Side-chain swaps in a minibinder against a cupin protein

A lone histidine sits in a loop of the binding site on this target, a cupin domain-containing protein from Lacrimispora sp. Around it lie strands bearing hydrophobic and amide side chains, and loops carrying acidic ones.

Target sequence: MFNYNSASPSNLDNTCFRSQPLAPTDYGPNPFTIDISKAVINNNAFRTALWTGAHLQLTLMSIQVGDEIGLEMHPDDDQFLYIESGHGVVLMGTQEDYLYFQQPIFTNSAVFIPAGIWHNVINTGEIPLKLFSIYAPPHHPWGTIHQTKAVAEADANHY

Starting binder: DEIKKAEKQFLNLVANLFKQYEESGETEESKKEFLEELKRYKRWLPRRMKKLKKKEKEEKKKQ

All structures and binding effects here come from a prediction model, not from laboratory tests. The binder meets the site with two helices. It ends at position 63, so every higher number below belongs to the target. Each step makes swaps in the running best, initially the starting binder, and is compared with it.

In brief, what is the predicted binding consequence of L13I/E37L/R48V?

Result: A large decline, with no reliable pose. Previously, L13 in helix 1 only grazed the target, while in helix 2 E37 hydrogen-bonded to target H87 and R48 formed salt bridges with D67 and E68. Leucine and valine cannot make those bonds, but the blame cannot be divided.

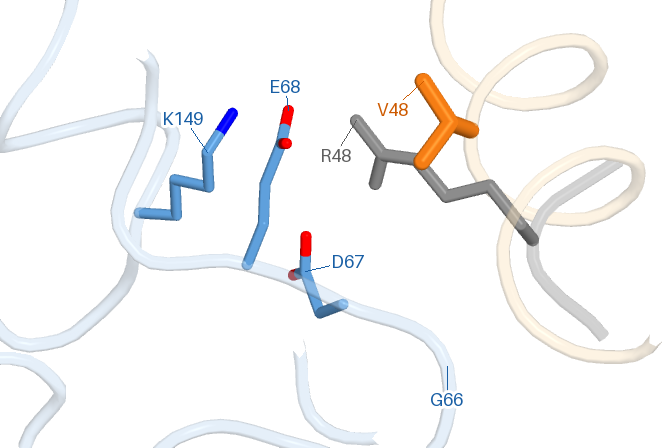
R48V beside target D67, E68 and K149, with the old side chain gray, the new one orange and the target blue. Each close-up shows one of several predicted models, with close polar atoms joined by dashes; some don't hold up in repeat predictions, and the text doesn't count them.

Consider N12D/R40K/K51P. Does it raise, lower or preserve predicted binding?

Result: Lowers it sharply, leaving the pose uncertain. N12 hydrogen-bonded to target Q102, R40 lay against H87, and K51 bonded to Q64 while resting on G66 and D67. Proline may disrupt helix 2, though it is not tested alone.

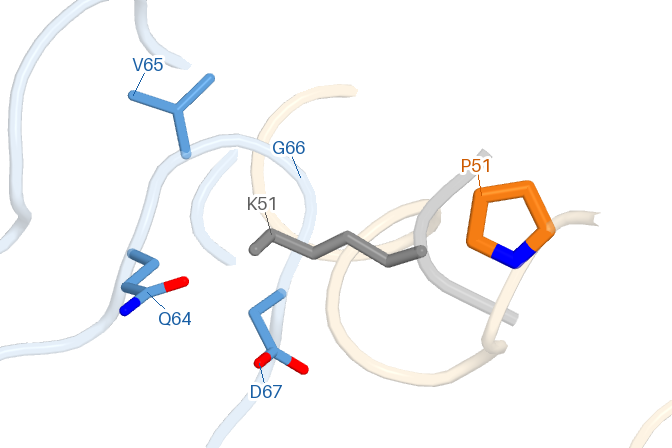
K51P near target Q64 to D67, overlaid on the earlier pose.

Does Q20N/R43Y/R48Y strengthen or weaken the modelled complex?

Result: Weakens it. The shorter N20 in helix 1 loses glutamine's hydrogen bond to the target's Q102 backbone. In helix 2, Y43 packs against E126 and Y48 hydrogen-bonds to E68, but both give up arginine's salt bridges. Any of these losses could contribute.

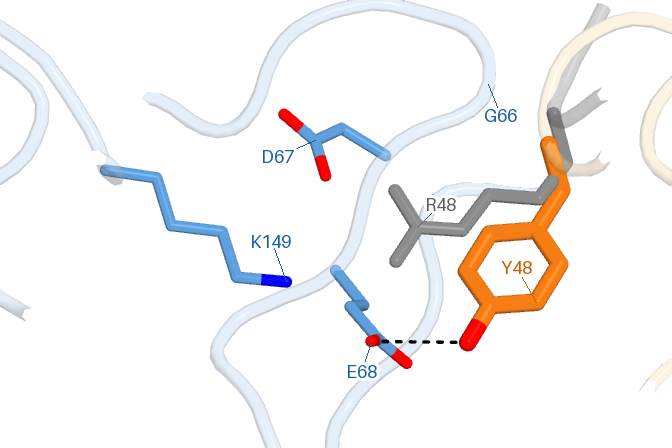
R48Y beside target D67, E68 and K149.

Would you expect L13M to push the computed affinity up or down?

Result: Down. Leucine only brushed target V89, L91, Q102 and I122, whereas methionine packs against I122. Binder Q9 and E37 also gain contacts, but K51 leaves G66 and D67, so a better local fit may come at a cost elsewhere.

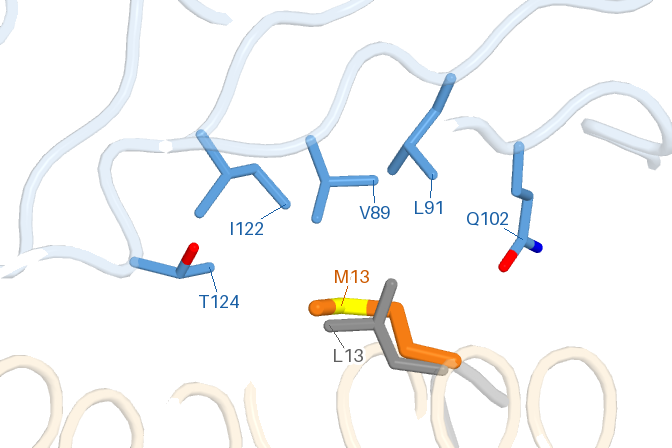
L13M among target V89, L91, Q102 and I122.

After R40E, does predicted binding go down?

Result: Yes, steeply, and no dependable pose remains. Arginine lay against target H87. Glutamate is shorter and brings negative charge to an already acidic site, either of which could explain the loss.

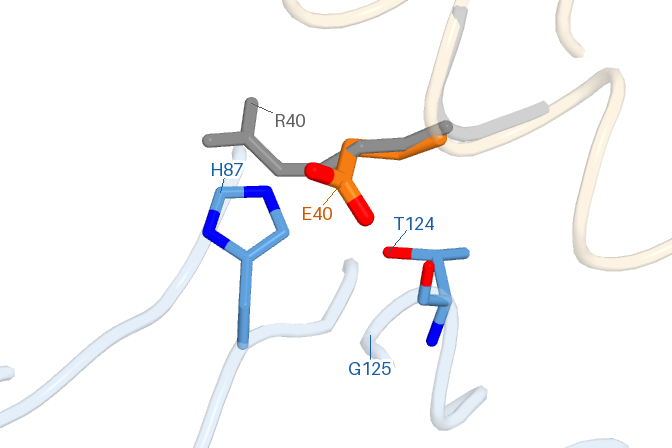
R40E near target H87, T124 and G125.

What effect is K55H predicted to have on binding?

Result: None, or very nearly. Lysine, far along helix 2, formed a salt bridge with target E153, and histidine makes no lasting contact. That bridge seems dispensable, but the swap is not kept.

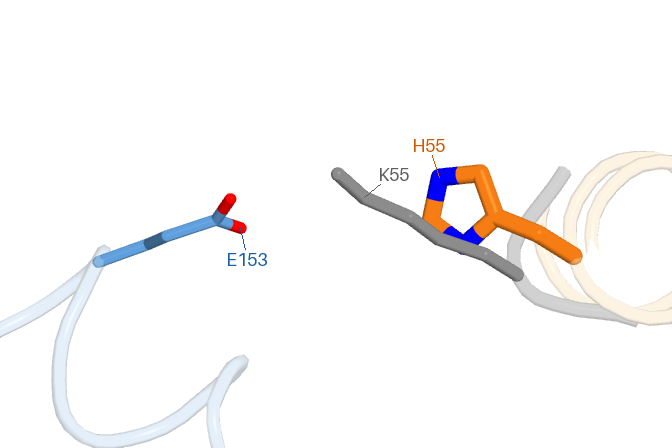
K55H near target E153.

Consider Q9E. Is modelled binding raised, lowered or preserved?

Result: Lowered greatly, with no trustworthy pose. Q9 in helix 1 rested on target I122. Glutamate is almost the same shape, so the likely problem is placing a charge against a hydrophobic side chain.

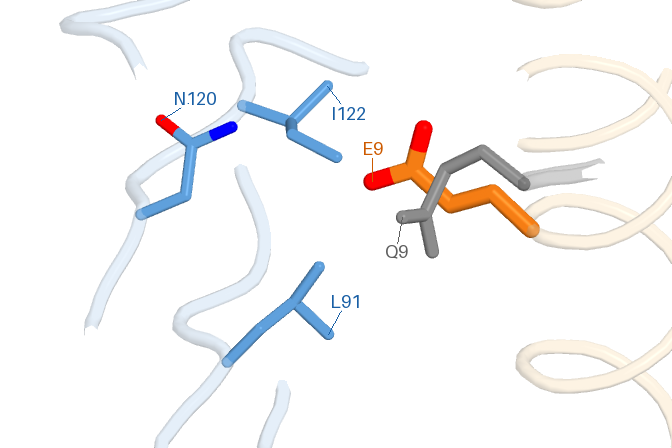
Q9E near target L91, N120 and I122.

Does Y41Q/R47K/R48Y strengthen or weaken the predicted complex?

Result: Weakens it severely, and the binder finds no convincing placement. Y41 covered target V89 and T124, while R47 touched V65 and hydrogen-bonded to the G125 backbone. Helix 2 loses an aromatic ring there, along with the charge R48 offered D67 and E68, and these effects cannot be separated.

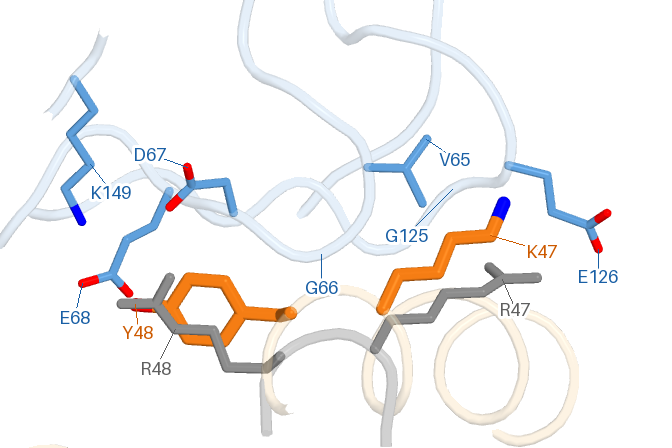
R48Y/R47K near target V65, D67, E68 and E126, overlaid on the earlier pose.

Which way does R47E move the expected affinity?

Result: Down. Glutamate still packs against target V65 but loses the hydrogen bond to G125. It also puts negative charge near E126, and repulsion is a plausible cause.

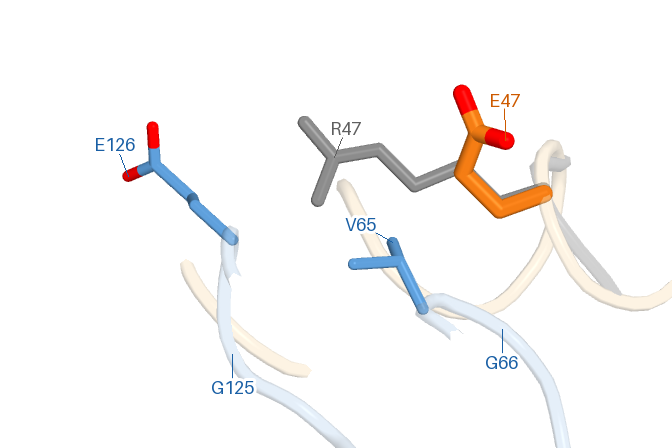
R47E beside target V65, G125 and E126.

Does computed binding fall after R48L?

Result: Yes, it falls. Leucine just skims target G66, and the salt bridges to D67 and E68 disappear. Binder Q9 and K51 lose contacts too, suggesting that arginine helps hold the wider interface in place.

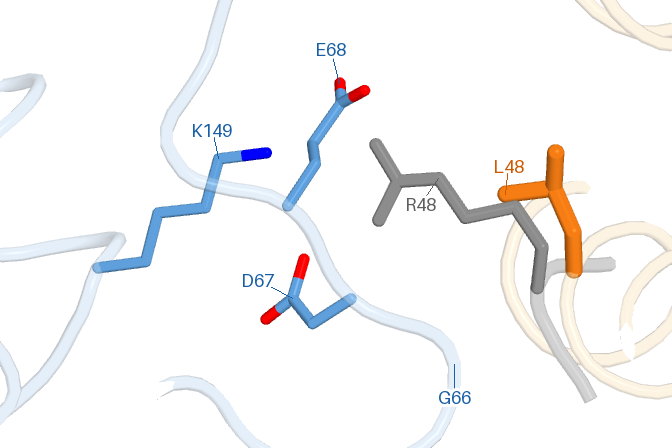
R48L beside target G66, D67 and E68.

Briefly, what does R43Y alone do to predicted binding?

Result: Next to nothing. Tyrosine replaces the salt bridge to target E126 with packing against G125 and E126, apparently an even trade, and is not kept. This hints that the decline with Q20N/R43Y/R48Y came from the other swaps.

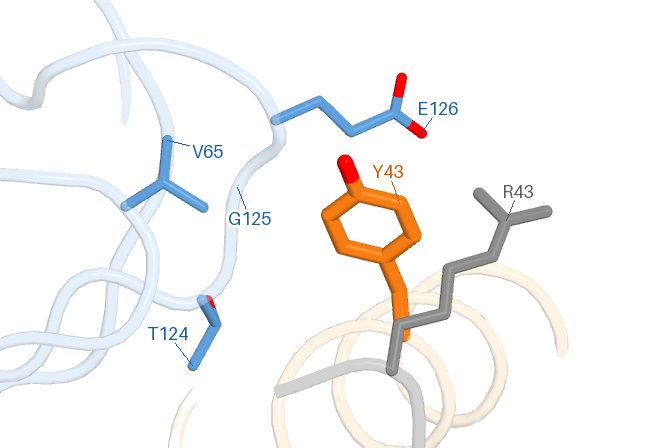
R43Y beside target G125 and E126.

Consider N12S. Does it raise, lower or preserve the expected binding?

Result: Raises it, and S12 enters the running best. Serine hydrogen-bonds to target Q102 just as asparagine did, so the contacts do not explain the gain. A smaller side chain may simply make that bond more comfortably.

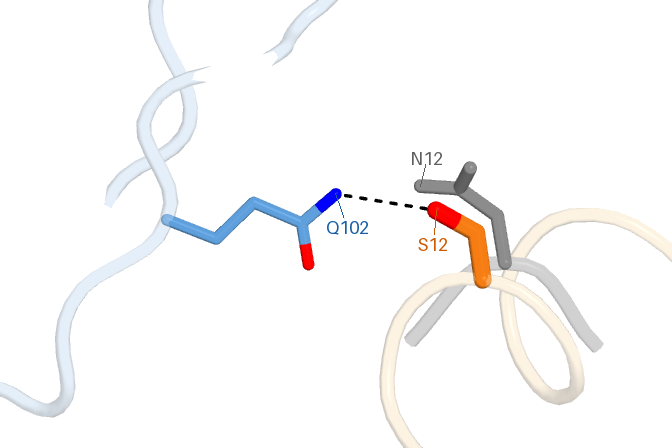
N12S beside target Q102.

Is the modelled complex stronger or weaker with L13M/R48K/K51M?

Result: Much weaker, with no credible pose. Methionine replaces the lightly engaged L13 and also K51, where it cannot reproduce lysine's hydrogen bond to target Q64. Lysine at 48 keeps only a shorter form of the positive side chain facing D67 and E68. No single cause can be assigned.

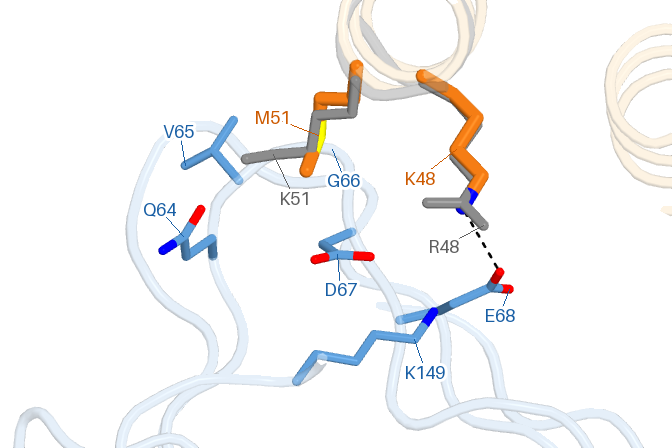
R48K/K51M near target Q64, D67 and E68.

Would R48K by itself send the predicted affinity up or down?

Result: Far down. Lysine keeps the salt bridge to target E68 but loses D67, and binder K51 lets go of Q64 and D67. New contacts from L13, N16 and W44 do not compensate. Charge alone seems insufficient, perhaps because arginine's broad tip can span both acids.

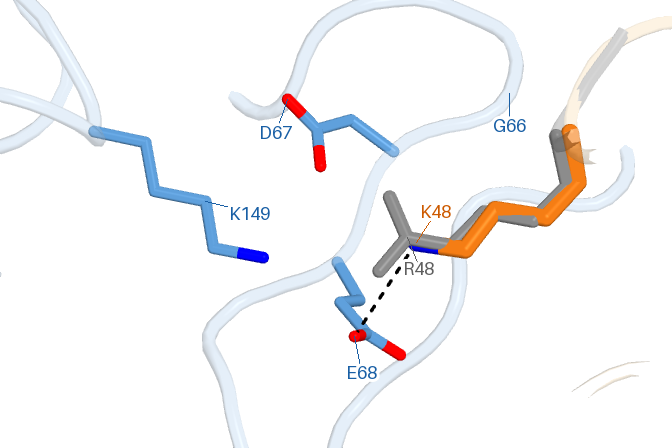
R48K beside target D67, E68 and K149.

With L13A/N16Y/R43H, does modelled binding drop?

Result: Yes, heavily, and the pose becomes unreliable. N16 in helix 1 lay against target Q102, L13 grazed it, and R43 paired with E126. Tyrosine might crowd Q102, alanine might leave a gap, and histidine is a poor salt-bridge partner, but none is tested separately.

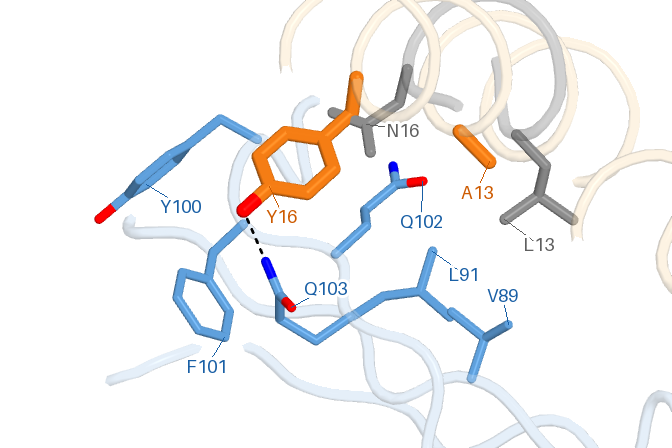
N16Y/L13A near target V89, L91 and Q102.

What is the computed binding consequence of Q20L?

Result: Improvement, and L20 joins S12 in the running best. Leucine gives up the hydrogen bond to the target's Q102 backbone and packs on P104, whose nonpolar ring probably suits it. Binder N16 now bonds to that backbone and R48 to the backbone of G66, although E37 loses its bond to H87.

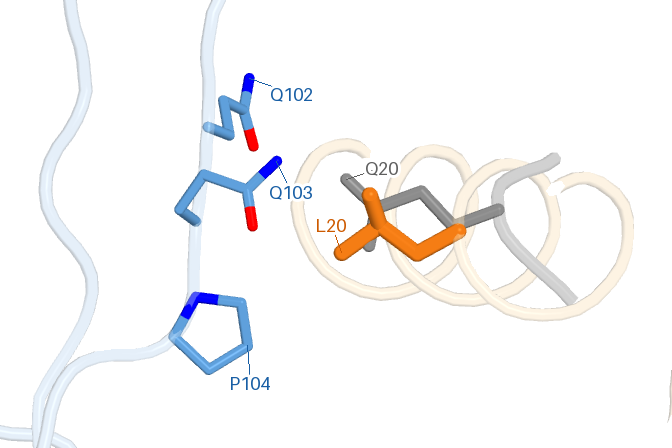
Q20L beside target Q102, Q103 and P104.

Consider R40Q/R47Y/R48H. Does predicted binding rise, fall or hold?

Result: It falls a long way, leaving no clear pose. In the running best, R40 hydrogen-bonds to target H87, R47 pairs with E126, and R48 engages G66, D67 and E68. Removing so much positive charge from helix 2 probably suits this acidic surface badly.

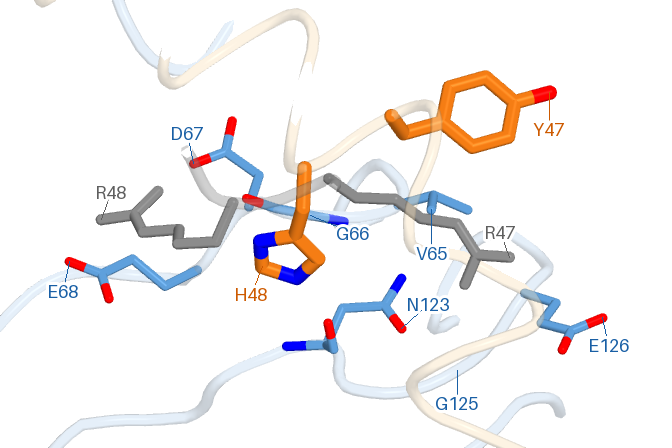
R47Y/R48H near target V65, D67, E68 and E126, overlaid on the earlier pose.

Does F34Y/K39G/R47I strengthen or weaken the computed complex?

Result: Strengthens it, and all three swaps are carried forward. I47 loses the salt bridge to target E126 but stays against V65, a natural hydrophobic partner. Positions 34 and 39 in helix 2 make no persistent target contact before or after. The contacts do not reveal which swap helps.

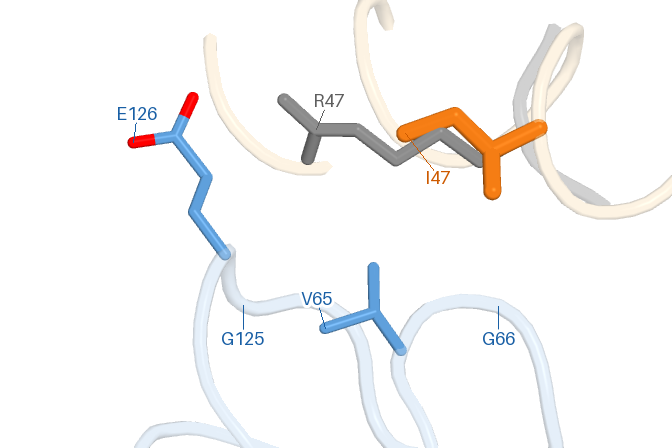
R47I beside target V65 and E126.

Do you expect K31E to move the modelled affinity up or down?

Result: Neither direction, it seems. This helix 2 position has no stable contact with the target as either lysine or glutamate, which probably explains why reversing its charge matters so little. The swap is not kept.

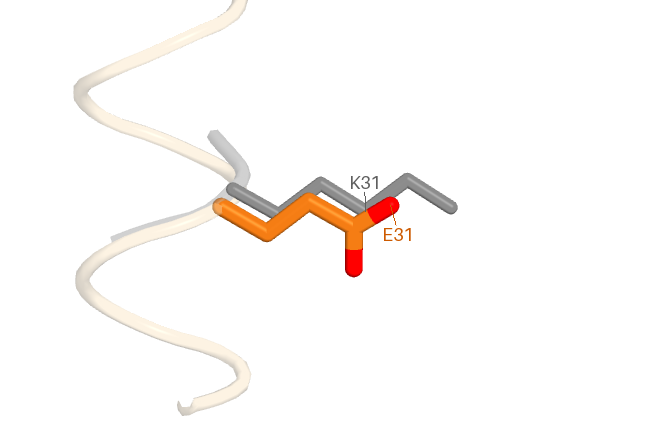
K31E, with no target residue close enough to be drawn.

The best design overall carries N12S/Q20L/F34Y/K39G/R47I. It is predicted to bind far better than the starting binder, and its interface is modelled with confidence.

Final binder: DEIKKAEKQFLSLVANLFKLYEESGETEESKKEYLEELGRYKRWLPIRMKKLKKKEKEEKKKQ

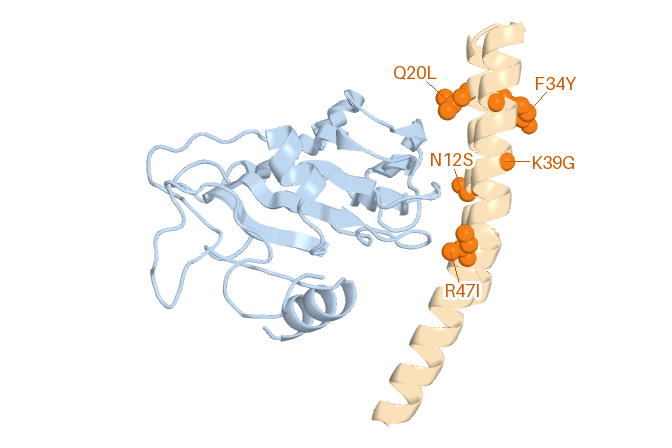
The final complex, with the target pale blue, the binder pale orange and the changed side chains as orange spheres.

On helix 2, the predictions favor arginine at 48, facing target D67 and E68, and at 40, against H87. Y41 and W44 cover the patch formed by V89, I122 and T124, and K51 rests on G66 and D67, though none of these three is tested alone. Position 47 accepts hydrophobic isoleucine against V65, while the salt bridges from 43 and 55 appear optional.

On helix 1, they favor neutral glutamine at 9 against target I122, a small hydrogen-bonding serine at 12 for Q102, leucine over methionine at 13, and nonpolar leucine at 20 against P104, with N16 bonding to the Q102 backbone. They argue against glutamate at 9, 40 or 47, and against replacing R48, even with lysine.